Student: The target is a DUF5675 family protein from an unclassified Sphingobacterium, possibly just one domain of it.

Target sequence: MIITIKREKRSEHATLSKVYVDGKYFCLALEDSVRDEKIPGSTAIPAGQYNVQLRKAGGMHARYSRLYPGLHRGMAQMMQVPNFEYVYIHIGNYFSDTAGCVLVGDYWKMKDGDYAVYGSTRTYLQLYVLMCKAWDNGEKVTVEIVSGPTFEEQCLS

Starting minibinder: MSEEIKRLREGAERGDDEEVYEKIQELITKALVRGEDFFDDDPELWEELQALNKEVLARIERRQQ

Co-folded model of the target and the binder:
Amino acid sequence: MIITIKREKRSEHATLSKVYVDGKYFCLALEDSVRDEKIPGSTAIPAGQYNVQLRKAGGMHARYSRLYPGLHRGMAQMMQVPNFEYVYIHIGNYFSDTAGCVLVGDYWKMKDGDYAVYGSTRTYLQLYVLMCKAWDNGEKVTVEIVSGPTFEEQCLS
Amino acid sequence: MSEEIKRLREGAERGDDEEVYEKIQELITKALVRGEDFFDDDPELWEELQALNKEVLARIERRQQ
Repeated sequence: MIITIKREKRSEHATLSKVYVDGKYFCLALEDSVRDEKIPGSTAIPAGQYNVQLRKAGGMHARYSRLYPGLHRGMAQMMQVPNFEYVYIHIGNYFSDTAGCVLVGDYWKMKDGDYAVYGSTRTYLQLYVLMCKAWDNGEKVTVEIVSGPTFEEQCLS
Repeated sequence: MSEEIKRLREGAERGDDEEVYEKIQELITKALVRGEDFFDDDPELWEELQALNKEVLARIERRQQ
């Protein structure tokens, strides 16, 4: 299973992407800003390919296990991200909900001058079910992060 | 927190669905990302919040179609 995150739009603090599952459009994603130098808590992870594995430890794992006990198996962690630790795909709506993680949603709106995503809970749970089905079939789950055609040309301010 | 859910339900009854939905997402995210101050004290509040979330989202989606 290949999850492609195609970065399309940027605002001061946020990056809005289209998400494809095995080449078919699935949802939107939100990240922090793409930067040349990492600003802790406010920087998107580098473009590239990352294996996704379940992490069964940490505070998010404990909270998701309690709130989604029939579904949650572990946090979907993107592995070997340079200079980042514990980068997940998780529920959230706005750049302040993440420190380099990938948030997913069904639609977007502007909020205080930055992109925000909505429908995150429903979208995340649907994507999580697909990842679990892939792992149950013995498949790897990979995230590929790329820039869309005009993303690099957009002004940040 | 039960007071916050009561206010959210009153907002939904007034038809303020988008405002209520946005506030619910903030509460869910706070609980999942930062900690569980909201639901550790009363797990029934989580169930009530999830039910309200589903109800409000369904109304929003119907109006957009």

How does this 65-residue binder sit on the target?

Tutor: The model cannot place it with confidence. However plausible they seem, all the structures and binding effects here are predictions, not measurements.

Student: The first mutant is E36Y, in a binder loop with no reliable contacts. True or false: it is predicted to outperform the starting design.

Tutor: False, it is predicted to underperform. Its placement stays uncertain, so no contacts explain why.

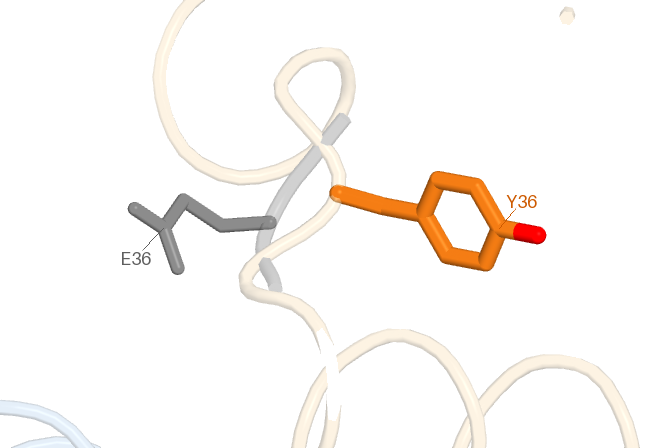
E36Y, with the old binder laid onto the new pose, the old side chain gray and the new one orange; target residues, blue in these close-ups, are too distant to appear. Here and below, any dashes link polar atoms that lie close in one sampled model; the text goes by what most predictions agree on, which may be fewer bonds.

Student: Does E36K, reversing the charge at that spot, make a better or a worse predicted binder?

Tutor: A worse one, again without a trustworthy pose. The starting sequence remains the working design.

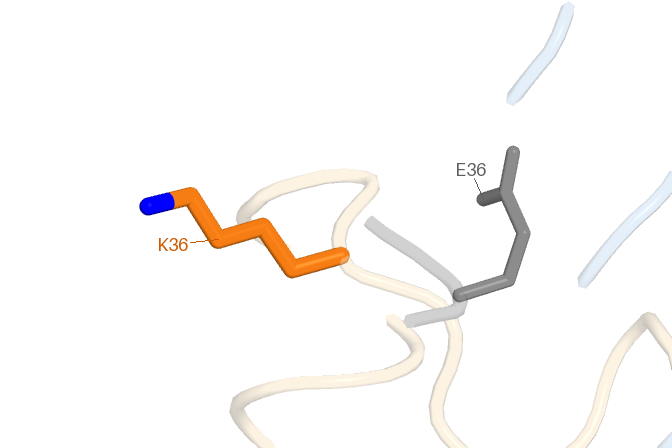
E36K, with the old binder laid onto the new pose and no target residue near enough to draw.

Student: Arg34, in the binder's second helix, has no assignable partner either. True or false: R34H strengthens predicted binding.

Tutor: True, and greatly. A defined pose appears, with His34 hydrogen-bonding to the target's Asp97. The compact ring may fit where a long arginine does not. This becomes the working design.

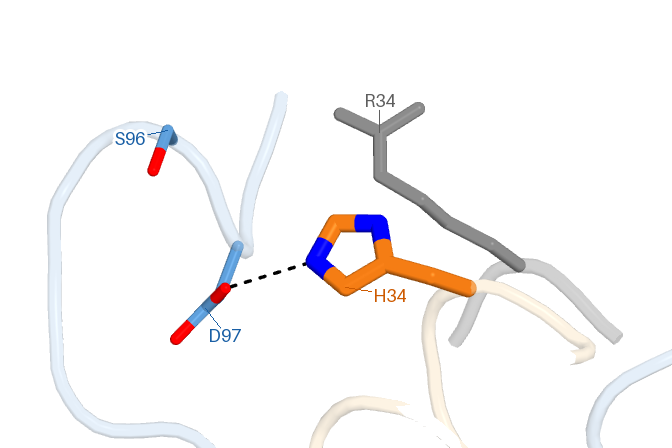
R34H beside target Ser96 and Asp97.

Student: On that helix, Leu32 nestles against target Arg63, Tyr64, Leu67, Tyr68 and Ile91, and its backbone hydrogen-bonds to Arg63. Do you estimate that L32M strengthens, weakens or preserves binding?

Tutor: Weakens it sharply, by this estimate. Methionine keeps the backbone bond but stops packing against Arg63 and Ile91. This largely hydrophobic patch may suit branched leucine better than a flexible, straight chain.

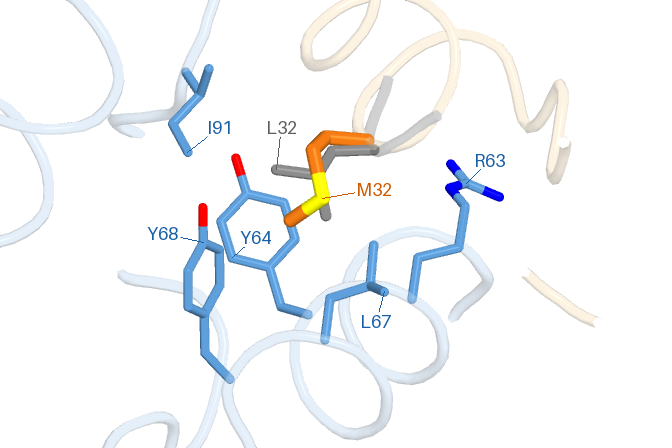
L32M among target Arg63, Tyr64, Leu67, Tyr68 and Ile91.

Student: Also on the second helix, Glu26 only grazes target Asn93, Lys111 and Tyr118. Is the E26R version a better binder than the working design?

Tutor: Yes, it is predicted to be better, and it carries forward. Arg26 hydrogen-bonds to target Asn93, lies against Tyr94 and forms a salt bridge with Asp97. A long, positive side chain probably complements that aspartate, outweighing contacts lost by binder Gln25 and Thr29.

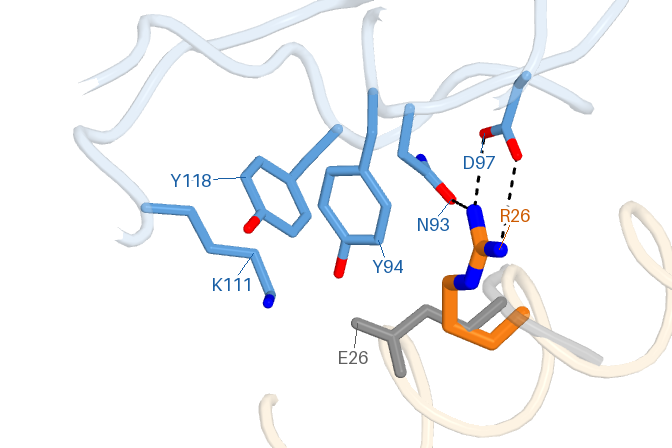
E26R with target Asn93, Tyr94, Asp97, Lys111 and Tyr118.

Student: Gly11, in the binder's first helix, has no lasting target contact. True or false: G11A would outperform the working design.

Tutor: False, the two are predicted to tie. Alanine generally favors helices, but it too stays clear of the target. Gly11 remains.

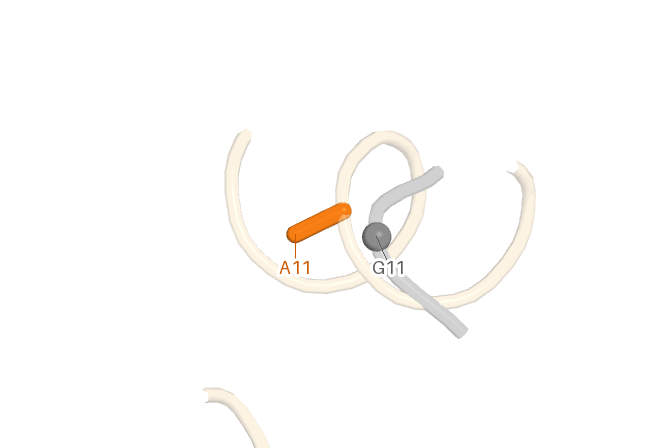
G11A, with no target residue close enough to draw.

Student: Next come E22W, Q25M, R26A and V33T, all on the second helix. Glu22 engages target Tyr107, Lys109 and Tyr118, Gln25 bonds to Thr121, Arg26 pairs with Asp97, and Val33 touches His90 and Arg63. A better or a worse binder?

Tutor: A worse one, as modelled, with a shifted pose. Trp22 spreads over target Asn93, Tyr94 and Tyr118, and Met25 touches Asn93, but Ala26 loses its partners, Thr33 leaves His90, and His34 releases Asp97. The new packing probably cannot repay the lost polar bonds, though no single replacement can be blamed.

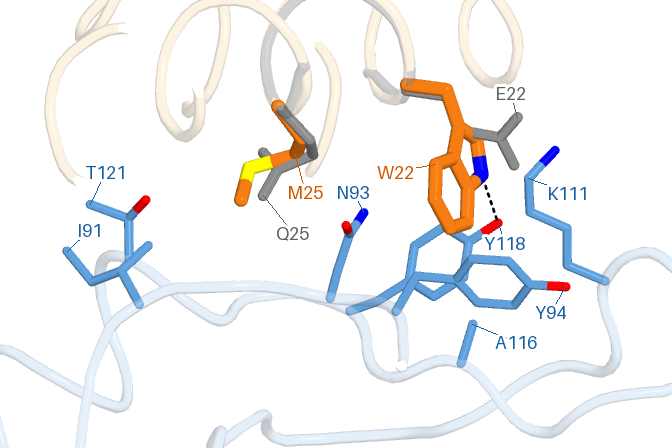
E22W and Q25M, with the old binder laid onto the new pose, near target Asn93, Tyr94, Tyr118 and Thr121.

Student: Another mutant combines Q25E, R26V and V33W at those same positions with L57Q, where the third helix rests on target Arg122. True or false: this strengthens predicted binding.

Tutor: False; it gets much weaker. Glu25 bonds to target Asn93 and the backbone of Gly119 through Thr121, and Trp33 reaches Met60, His90 and Asp97 through Ala99. But Val26 and Gln57 hardly touch anything, and both the Arg26 and His34 links to Asp97 vanish, which may outweigh the gains.

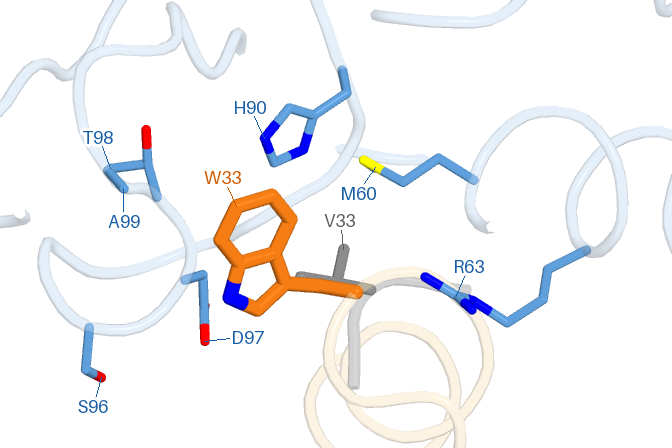
V33W near target Met60, Arg63, His90 and Ser96 through Ala99.

Student: Phe39, in the binder loop after the second helix, leans on target Leu67. What is your estimate for F39L?

Tutor: It weakens predicted binding substantially. Leucine still touches Leu67, so the local contact explains little. Farther away, binder Glu22 loses target Lys109 and Tyr118, and Gln25 loses a bond to Thr121, suggesting that the helix sits differently.

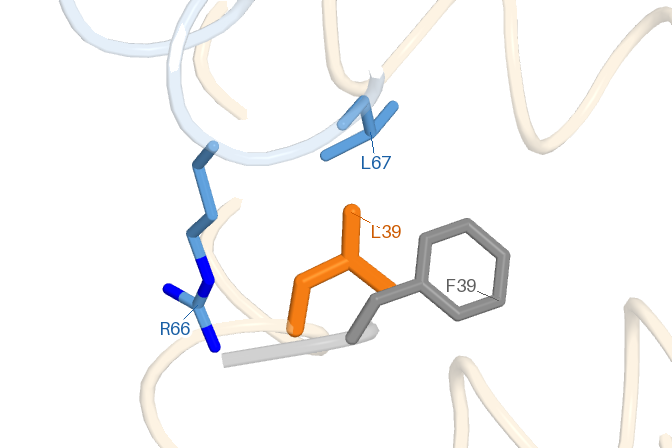
F39L beside target Arg66 and Leu67.

Student: Now F39L comes with Q25E and D41N. Gln25 bonds to target Thr121, while loop residue Asp41 has no steady partner. Is this a better binder than the working design?

Tutor: Yes, the prediction is better, and all three are kept. Leu39 stays on target Leu67, and Asn41 remains free. Glu25 hydrogen-bonds to Asn93, Thr121 and the backbone of Gly119, Ser120 and Thr121. Carboxylates suit the exposed backbone NH groups often found where a helix begins, as one does here. That makes Q25E the likeliest contributor, but it is never tested alone.

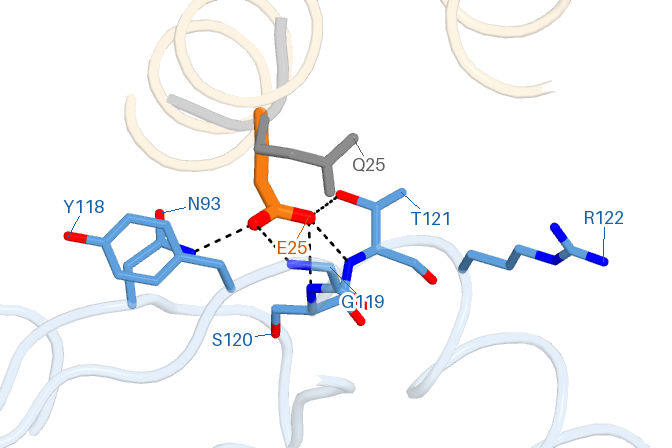
Q25E with target Asn93 and Tyr118 through Arg122.

Student: Ala31, on the second helix, bonds to target Arg63 through its backbone. True or false: A31R would outperform the working design.

Tutor: False, it is predicted to underperform badly. Arg31 keeps that bond and touches target Leu67, but binder Trp46 loses its bond to Leu67's backbone, and Glu25 and Arg26 pack less against Asn93. A bulky positive residue may fit poorly near the target's Arg63 and Arg66.

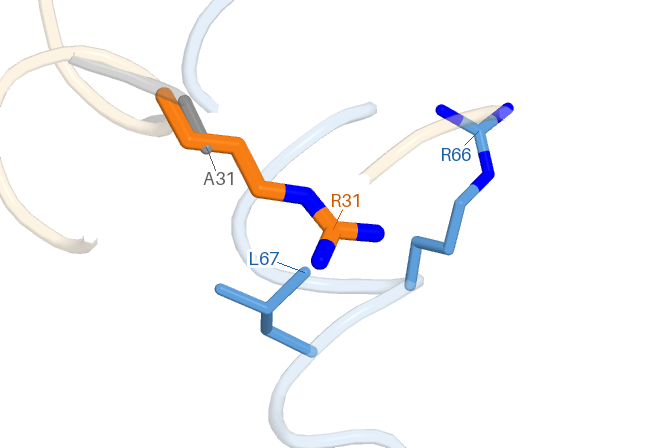
A31R beside target Arg66 and Leu67.

Student: Suppose A31R is joined by Y21W, L32V and H34K along that helix. Tyr21 rests on target Gly119, Leu32 on Arg63, Tyr64 and Leu67, and His34 bonds to Asp97. Better or worse?

Tutor: Far worse, by the prediction. Trp21 adds target Tyr107, but Arg31 only brushes Arg63, Val32 stops packing on it, and Lys34 finds no partner. Glu25 loses bonds too. Since both arginine and lysine fare poorly at 34, positive charge alone seems insufficient there, although this mutant cannot isolate the effect.

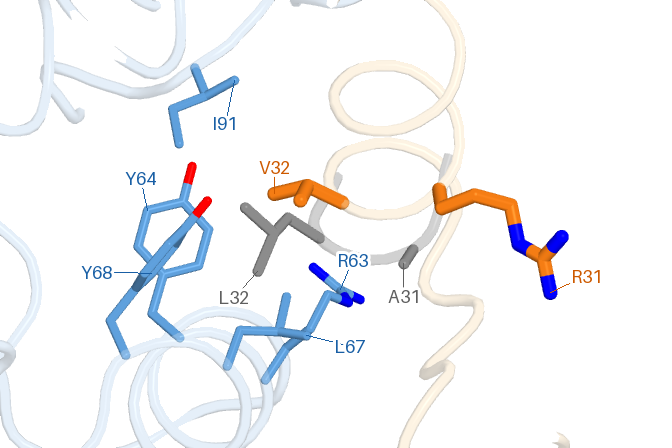
L32V and A31R near target Arg63, Tyr64, Leu67, Tyr68 and Ile91.

Student: Consider G11A, D16E, K30R and D40V. Of the old residues, only Asp40, in a loop, has a steady contact, a salt bridge with target Arg66. True or false: these strengthen predicted binding.

Tutor: True, it improves, and all four enter the working design. Val40 packs against target Arg66 and Leu67, and its backbone hydrogen-bonds to Arg66. The other three still make no steady contact. Close packing may be worth more than an exposed salt bridge here, though D40V is not isolated.

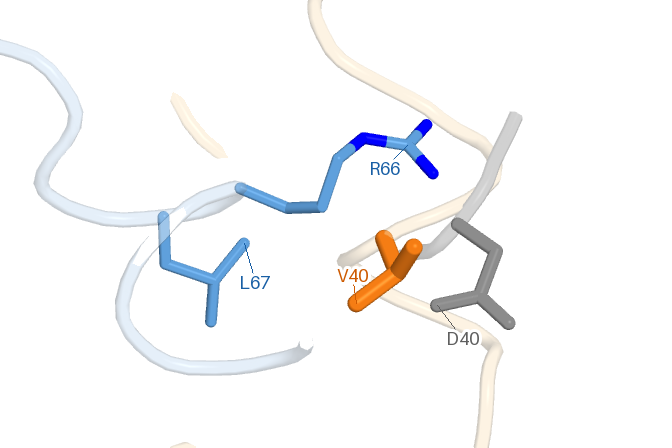
D40V beside target Arg66 and Leu67.

Student: What is your estimate for R26N, L32I and V33H? Arg26 holds target Asn93, Tyr94 and Asp97, Leu32 fills its patch, and Val33 rests on His90 and Asp97.

Tutor: They weaken binding greatly, by this estimate. His33 bonds to target His90 and the Ile91 backbone, and Ile32 trades packing on Arg63 for Ile91. Asn26 scarcely reaches Asn93, and binder Glu61 nears the like-charged target Asp106. The lost Arg26 salt bridge is one plausible cause among several.

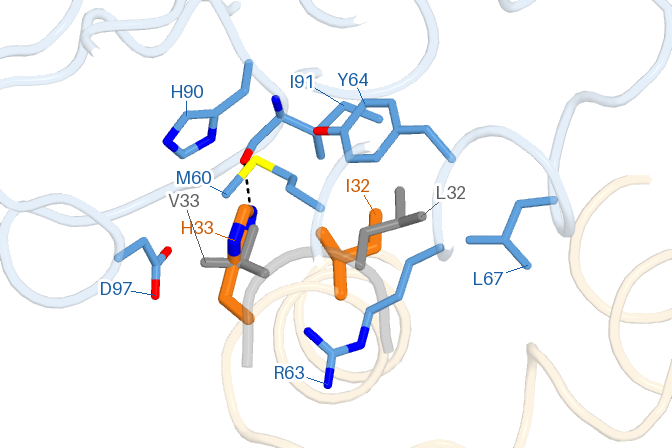
L32I and V33H among target Met60, Arg63, Tyr64, Leu67, His90, Ile91 and Asp97.

Student: L32Y alone puts an aromatic ring where leucine meets target Arg63, Tyr64 and Leu67. Is that a better binder?

Tutor: No, it is predicted to be much poorer. Tyr32 keeps those partners and adds Arg66, yet binder Ala31 loses Arg63, Val33 loses Asp97, and Leu39 loses Leu67. The ring may push its neighbors off the target.

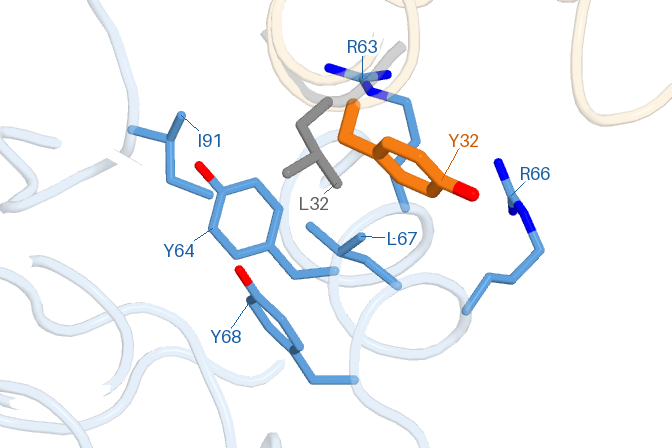
L32Y among target Arg63, Tyr64, Arg66, Leu67, Tyr68 and Ile91.

Student: L32F offers that site a ring without the hydroxyl. True or false: it would outperform the working design.

Tutor: False, it is predicted to fall far short. Phe32 gains target Tyr68 and Ile91 but stops packing on Arg63, while binder Glu22 and Glu25 lose contacts. Together with the methionine and tyrosine results, this suggests that leucine's shape matters beyond hydrophobicity.

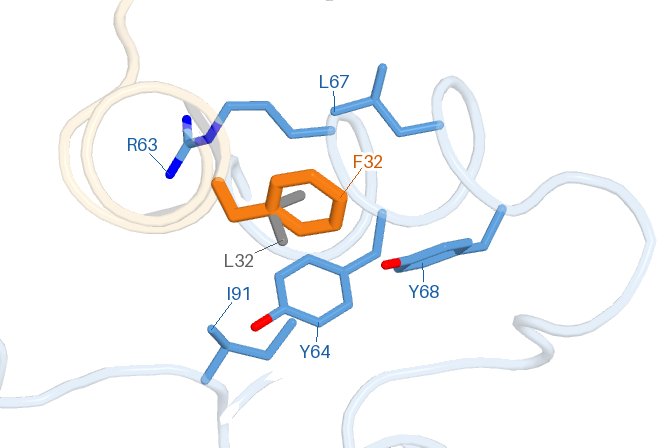
L32F among target Arg63, Tyr64, Leu67, Tyr68 and Ile91.

Student: Take R26Y, V33A and W46M. Arg26 and Val33 both meet target Asp97. Trp46, in the third helix, packs on Leu67 and Tyr68 and bonds to Leu67's backbone. Better or worse?

Tutor: Much worse, as computed. Tyr26 touches target Asn93 and Tyr118 and bonds to Tyr94, but cannot form the salt bridge. Ala33 loses His90. Met46, lacking tryptophan's broad ring and NH, keeps only packing on Leu67. Any of these losses could contribute.

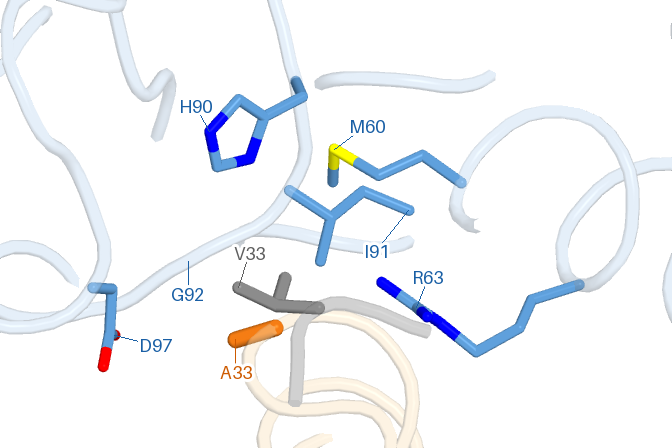
V33A near target Met60, Arg63, His90, Ile91, Gly92 and Asp97.

Student: Which design is best overall?

Tutor: The one carrying G11A, D16E, Q25E, E26R, K30R, R34H, F39L, D40V and D41N. It has a confident pose and far better predicted binding than the start.

Final sequence: MSEEIKRLREAAERGEDEEVYEKIERLITRALVHGEDFLVNDPELWEELQALNKEVLARIERRQQ

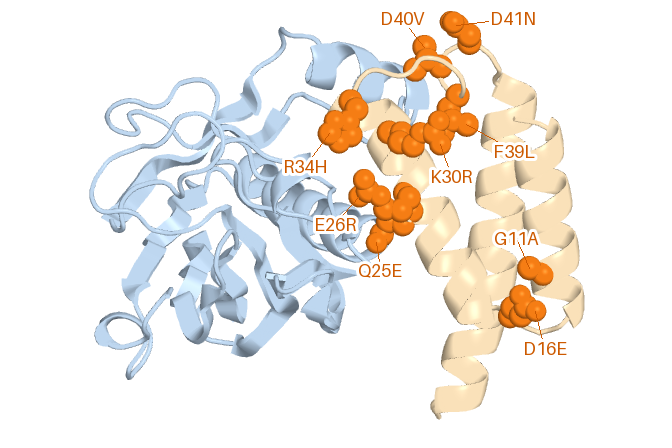
The final complex, with the target pale blue, the binder pale orange and side chains that differ from the start as orange spheres.

Student: So what does this target want from a binder?

Tutor: The predictions favor an interface carried mainly by the binder's second helix. Around target Asp97, they favor histidine at 34 and arginine at 26, each supported by a single replacement, with a modest valine at 33. At 32 they favor leucine, fitted against target Arg63, Tyr64 and Leu67, beside a small alanine at 31.

With less direct evidence, they favor glutamate at 25 for the target's Gly119 to Thr121 backbone, glutamate at 22 for Tyr107 and Lys109, and hydrophobic Val40 and Trp46 around Leu67. Binder Leu57 and Glu61 add contacts with target Arg122.

They disfavor every substitute tried for Leu32, arginine at 31, leucine at 39 introduced alone, and combinations that give up the bonds to Asp97. Extra contacts at one position seem to help little when the rest of the interface loosens.